The target is the peptidase subunit of the ATP-dependent protease HslVU (ClpYQ) from Pseudomonadota.

Target sequence: MTVIAWDGRTLAADKRSINSGLARTVTKIYRVGDSVVAIAGNLDQGLLMVEWVRNGCNPETFPGSQRDKDDWATVVVADANGVRSYERTPYPIAVEDKFWAAGSGRDFALAAMHLGKSAIEAVQVACVFQSDCGNGCDSYEI

Starting minibinder: HRYRGRKLNDEEYLEAFLLAILYMKENPDGTLDDVDRILDDYGFDDPRLRRRARRNARMLLAYFRAQAQ

A model of the two together, with the target as the first chain:
């Protein structure tokens, strides 16, 4: 229900959330200090993780996903030091690829960037072909 | 374990999709049969996966071609 795209300069995300068949416009990407943070997956869990990032990514305070495995999120952090993702643990996975994408729209977004399109264009493409992606695009340059 | 030379699910599809895109970009006169042969040669053995990859690659490239006009 999300697409996040990274093209080496810009982090972009769609704005569609679907609950019980109702599509709503939501914000999935945030400026956090000198970093930009995007959410894929469970938005409530993702927002807890965004606040955790704001507070310094302390492993001891990671918002414990003692909830069922269905309530987790992928949170992507991009800044001058690089790009990394957090999922179920407080320990990041570095994004080393030139182009990176996540969420249900990732395949089309990755393909678009490999064809020379920006992260913003990649999100827009995913919104065309993935019915659960849409409602606009927010982005930030690093 | 189930590794009999066969890759699993969404990651395998993504690899095939990207390969189809790259081939069609570099070979604009290539046929869908050419794409299918390339995918098969790279070890994408499932014909349903190859068909999905070729179809979506063609759709994406056609979309961009229309945008450029």

All structures and outcomes here are computed predictions, and none has been checked at the bench.

The first step was F64→Q in helix 3 of the binder, where the phenylalanine lay against the target's A112, L115, K117 and V125. Predicted affinity was lower, and the variant could not be placed reliably on the target. A polar amide was probably a poor substitute for a ring on this mostly nonpolar patch.

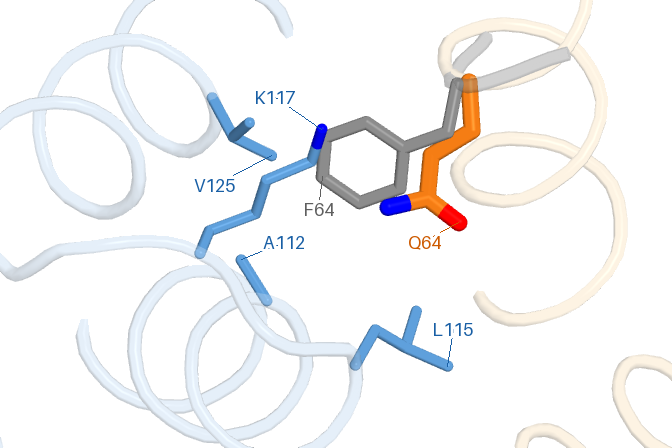
F64→Q near target A112, L115, K117 and V125, with the old side chain gray, the new one orange and the target's residues blue. Throughout, dashed lines are the polar contacts of just the one model drawn; a bond that most other predictions lack is treated as absent in the text.

Next came N56→K, at a helix 3 residue that rested on the target's F108. This swap was predicted to be helpful, and the variant became the current lead. The lysine kept that contact and added a salt bridge to target D107, a plausible source of the gain. Binder Y13 also gained a hydrogen bond to that aspartate, and binder L18 reached target L110.

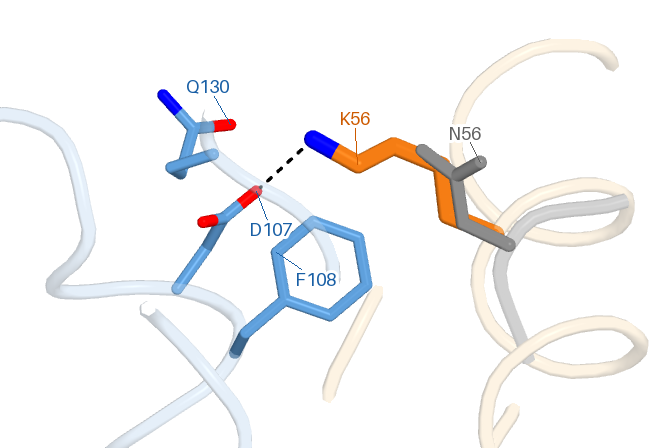
N56→K beside target D107 and F108.

In helix 1, D10→R replaced an aspartate that only grazed the target's R106. It was expected to hurt badly, and no dependable binding mode emerged. Repulsion between the two arginines may have mattered in this background, though there was no trustworthy structure to support that.

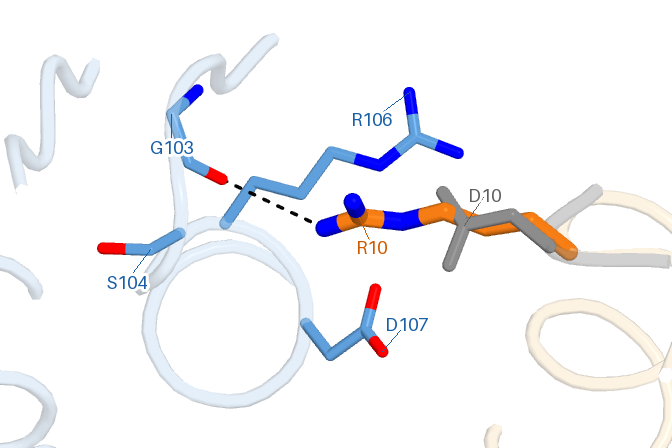
D10→R with target G103, S104, R106 and D107.

L14→M changed a helix 1 leucine that touched target D107. The variant was inferior to the current lead by the score. Methionine spread across the target's R106, D107 and L110, so lost contact did not explain the result.

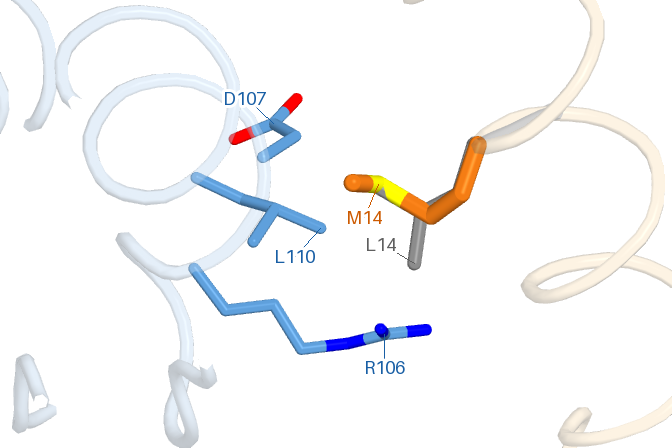
L14→M next to target R106, D107 and L110.

Further along helix 1, K25→L altered a lysine that leaned on target L115. Predicted affinity was much lower, with the binder's placement left uncertain. Leucine would seem a natural partner for another leucine, but lysine may have suited the spot by offering both a nonpolar stem and a charged tip for the solvent.

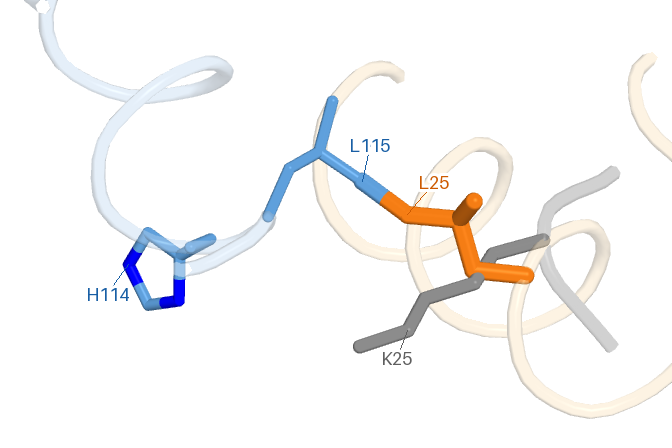
K25→L by target H114 and L115.

F17→L exchanged a helix 1 ring that sat against target D107 and A111. The swap was predicted to be very damaging and yielded no convincing complex. The smaller, branched leucine probably could not fill the space the flat ring had occupied.

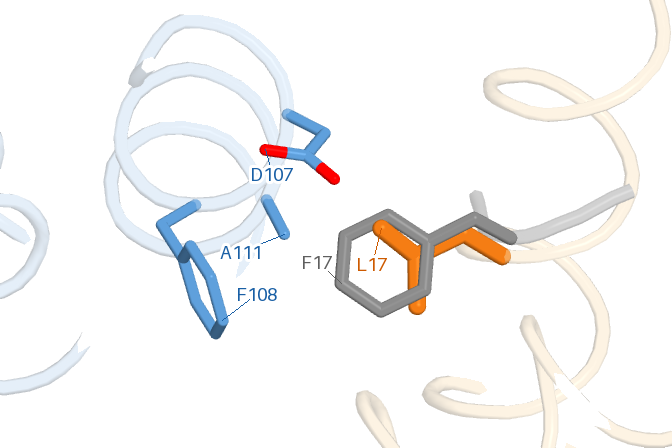
F17→L facing target D107, F108 and A111.

The following step combined D10→R, L14→M and L22→D in helix 1. Beforehand, D10 skimmed target R106, L14 touched target D107, and L22 had no consistent partner. The trio was predicted to be advantageous and joined K56 in the current lead.

R10 formed a salt bridge with target D107 while lying against the like-charged R106. M14 covered target D107, L110 and A111, and D22 hydrogen-bonded to target H114. Some contacts went, including the salt bridge from binder E11 to target R106. Since the first two swaps had each scored worse alone, D22 may have made the difference, or the swaps may have depended on one another.

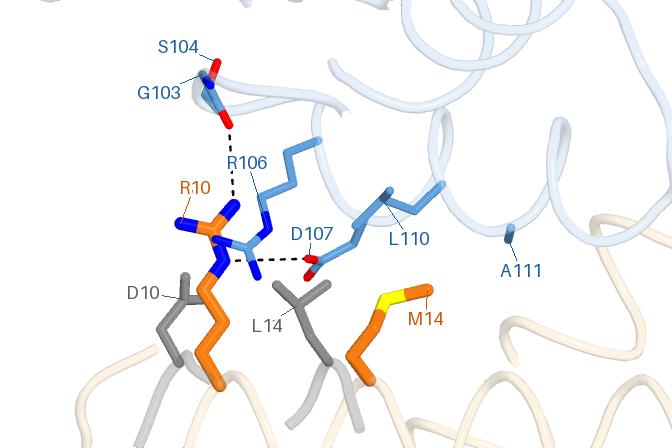
L14→M and D10→R with target R106, D107, L110 and A111.

Y13→F, I21→L and L60→S were then tried together. On the target, the tyrosine had brushed D107, the isoleucine had met L115, and the leucine had covered A111 and L115. The set was predicted to be very harmful, and its position on the target was unresolved. Serine may have left a gap in the nonpolar packing, but the other swaps could share the blame.

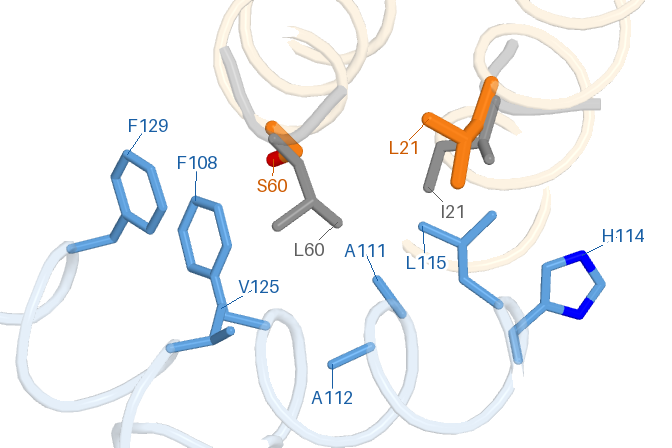
L60→S and I21→L, overlaid on the earlier design's pose, near target A111, L115 and V125.

K56→N restored the asparagine at a position where lysine now simply lay on target F108. This was far inferior to the current lead by the score. Asparagine still touched that ring, but binder F17, L60 and Y63 lost contact with target F108, L115 and V125, respectively. Looser nonpolar packing may have outweighed a few contacts gained along helix 1.

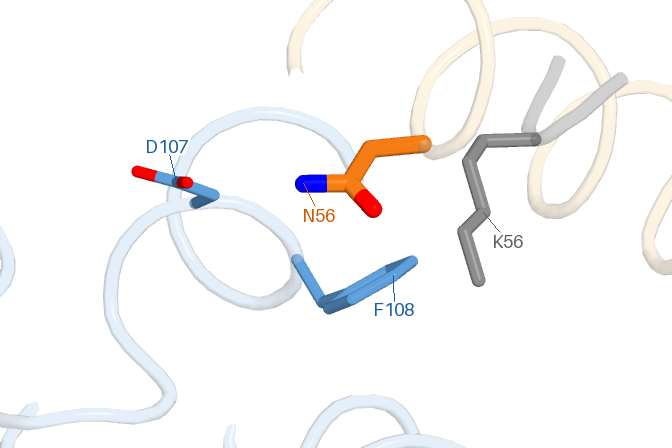
K56→N alongside target D107 and F108.

Another step paired R10→Y with F17→H. The arginine had bridged to target D107, and the phenylalanine had rested on target F108 and A111. Predicted affinity was far lower, and no reliable bound structure came out. Losing the salt bridge or putting a more polar ring on a greasy surface could each have been responsible.

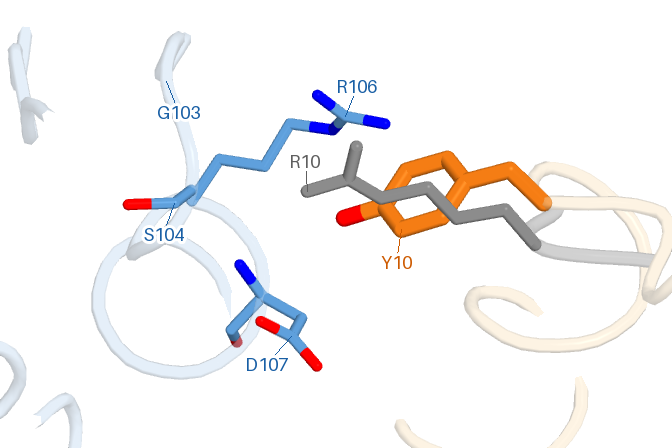
R10→Y among target G103, S104, R106 and D107.

In helix 3, L60→P and Y63→Q changed a leucine touching target A111 and L115 and a tyrosine spanning target V125, V128 and F129. The pair was expected to hurt severely, and the model could not settle on a complex. Proline tends to break helices and glutamine lacks an aromatic face, so both were plausible culprits.

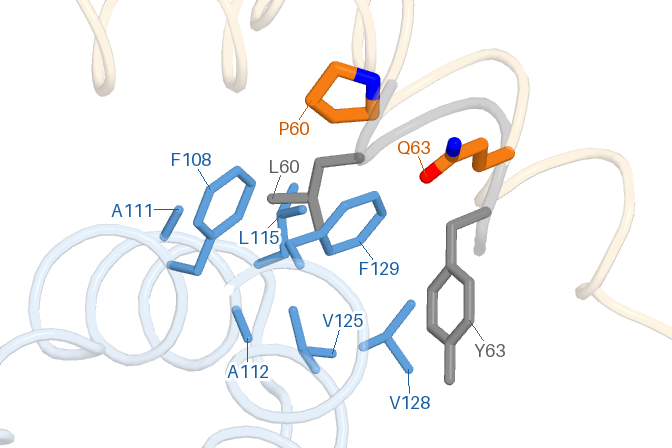
L60→P and Y63→Q, superimposed on the earlier design's pose, with target A111, L115, V125, V128 and F129.

R10→D, M59→A and Y63→Q came as a group. R10 had paired with target D107, while M59 and Y63 both touched target F129. These swaps were predicted to be highly damaging, leaving the binding mode in doubt. Likely costs were a negative charge near the target's aspartate and thinner cover over its phenylalanine.

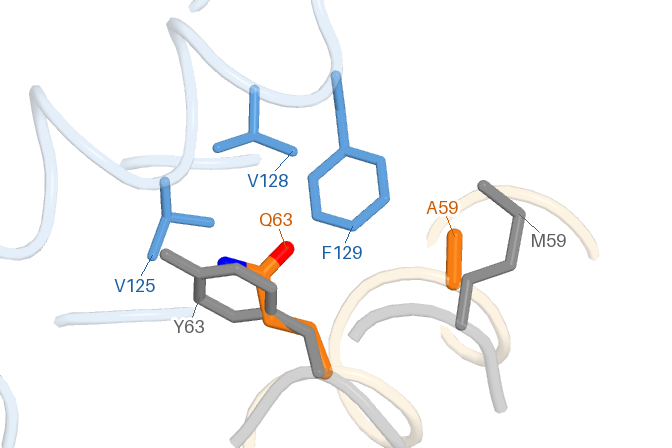
Y63→Q and M59→A opposite target V125, V128 and F129.

R10→T with M14→Y replaced two residues that between them contacted target R106, D107, L110 and A111. By the score, the result was greatly inferior. Threonine hardly reached target R106, and tyrosine touched only target L110. Neither engaged the target's D107 any longer, which probably contributed.

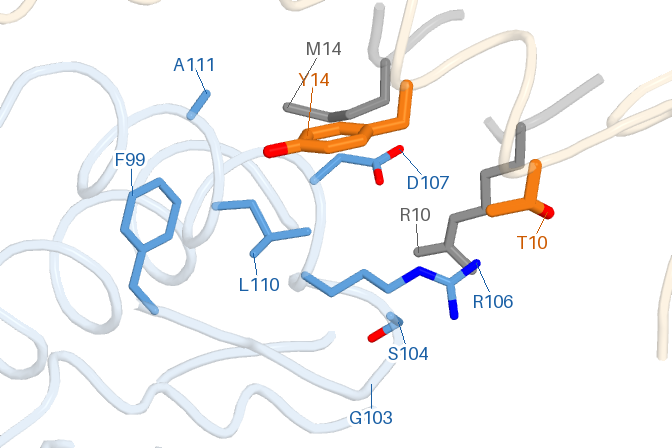
M14→Y and R10→T around target R106, D107, L110 and A111.

F17→Y and F64→D changed a ring in each contacting helix, the former on target F108 and A111, the latter on target A112, L115, K117 and V125. The combination was predicted to be strongly harmful. Y17 kept only target A111, and D64 traded its packing for a salt bridge to target K117. The new charge pair apparently could not repay the lost nonpolar contact.

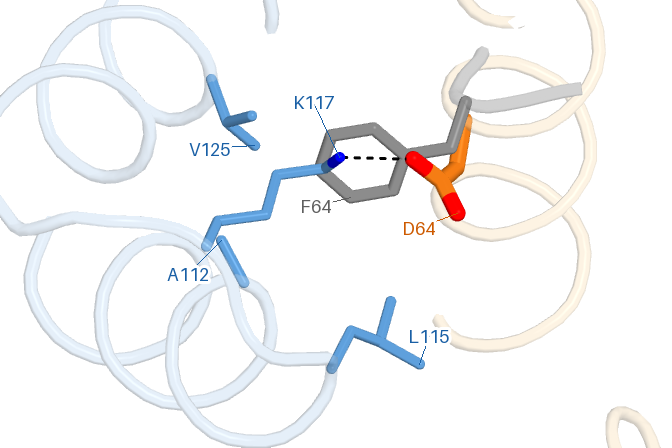
F64→D with target A112, L115, K117 and V125.

L32→D was then combined with K56→N. L32, in helix 2, had no lasting contact with the target, and K56 lay on target F108. Predicted affinity was higher, and both swaps entered the current lead.

N56 kept the same partner, D32 stayed out of the interface, and binder R10 gained a hydrogen bond to the backbone of target S104. Because K56→N alone had done so poorly on the same design, the benefit appeared to depend on L32→D. Its contacts offered no explanation, though an effect on the binder's own fold was possible.

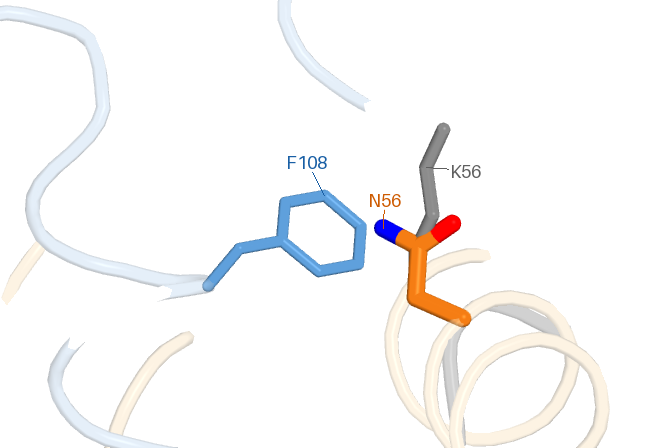
K56→N against target F108.

Back in helix 1, the swaps were E11→K, Y13→W and L18→V. E11 again had its salt bridge to target R106, Y13 touched target D107, and L18 met target A111 and H114. This step was expected to hurt. W13 hydrogen-bonded to target D107, and binder R52 formed a salt bridge there too, but K11 had no steady partner and both V18 and binder M14 fell short of target A111. The losses presumably outweighed the gains.

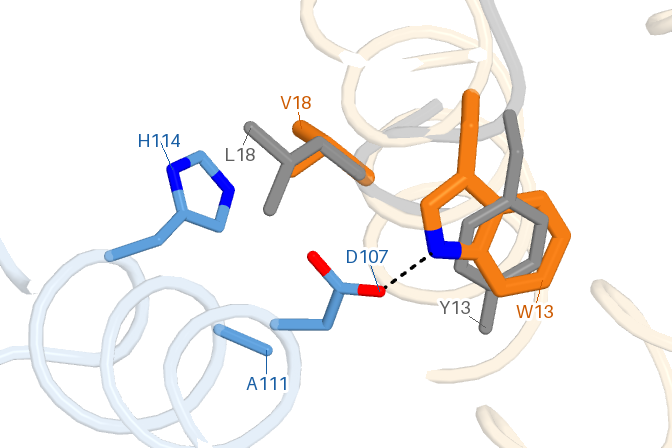
L18→V and Y13→W near target D107, A111 and H114.

Y13→E, D22→L and Y63→D altered residues that had, respectively, touched target D107, hydrogen-bonded to target H114, and covered target V125, V128 and F129. Predicted affinity was sharply lower, with no credible docked arrangement. Each swap had a possible cost: an acid beside an acid, a lost hydrogen bond, and a charge on a hydrophobic patch.

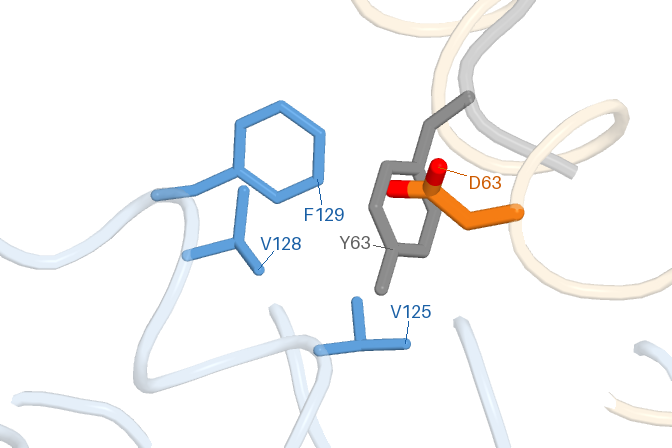
Y63→D over target V125, V128 and F129.

R10→Y was also tried with L60→Q. R10 had bonded to the backbone of target G103 and S104 and bridged to target D107, while L60 sat on target A111, L115 and V125. The pair was predicted to be harmful. Y10 hydrogen-bonded to target R106, and Q60 bonded to the backbone of target F108 but no longer touched target L115. Those bonds probably did not make up for the arginine's network and the leucine's packing.

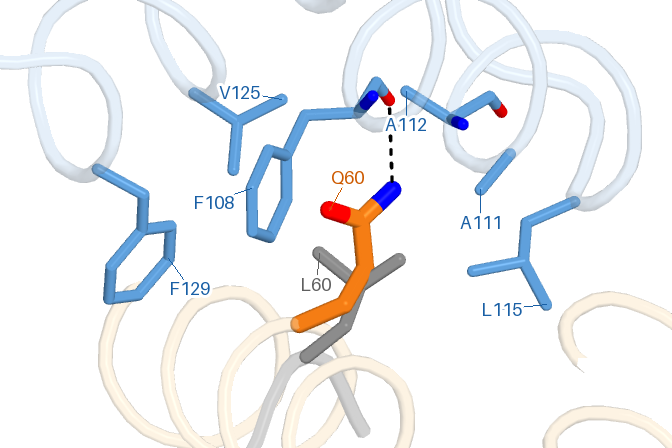
L60→Q amid target F108, A111, L115 and V125.

The best design overall came from the step pairing L32→D with K56→N. It carried D10→R, L14→M, L22→D and L32→D, with position 56 back at asparagine. It was far superior to the start by the score, and its interface was modelled with confidence.

Final sequence: HRYRGRKLNREEYMEAFLLAIDYMKENPDGTDDDVDRILDDYGFDDPRLRRRARRNARMLLAYFRAQAQ

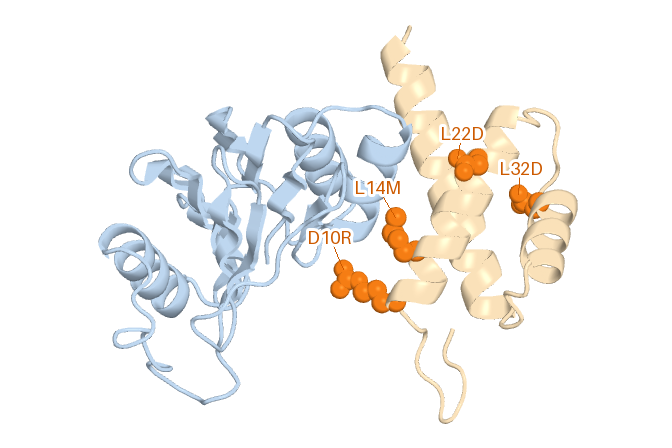
The whole final complex, with the target pale blue, the binder pale orange and the side chains that differ from the start as orange spheres.

Against this target, the predictions favored broad nonpolar coverage from helices 1 and 3. That meant aromatic rings at binder 17 (on target F108 and A111), 63 (on target V125, V128 and F129) and 64 (around target A112 and L115), supported by binder M14, L18, I21, M59 and L60. Single swaps backed keeping F17 and F64, as well as K25 beside target L115, whereas evidence for the others came from combinations.

Around that core, they favored polar partners: binder R10 for the target's D107 and G103–S104 backbone, E11 for target R106, and D22 for target H114. Context mattered, since R10 and M14 were favored only together with D22, and asparagine displaced lysine at 56 only alongside D32. The predictions argued against shrinking the core side chains, making them polar or charged, or putting proline in helix 3, and a new salt bridge or hydrogen bond was no assurance that lost packing would be repaid.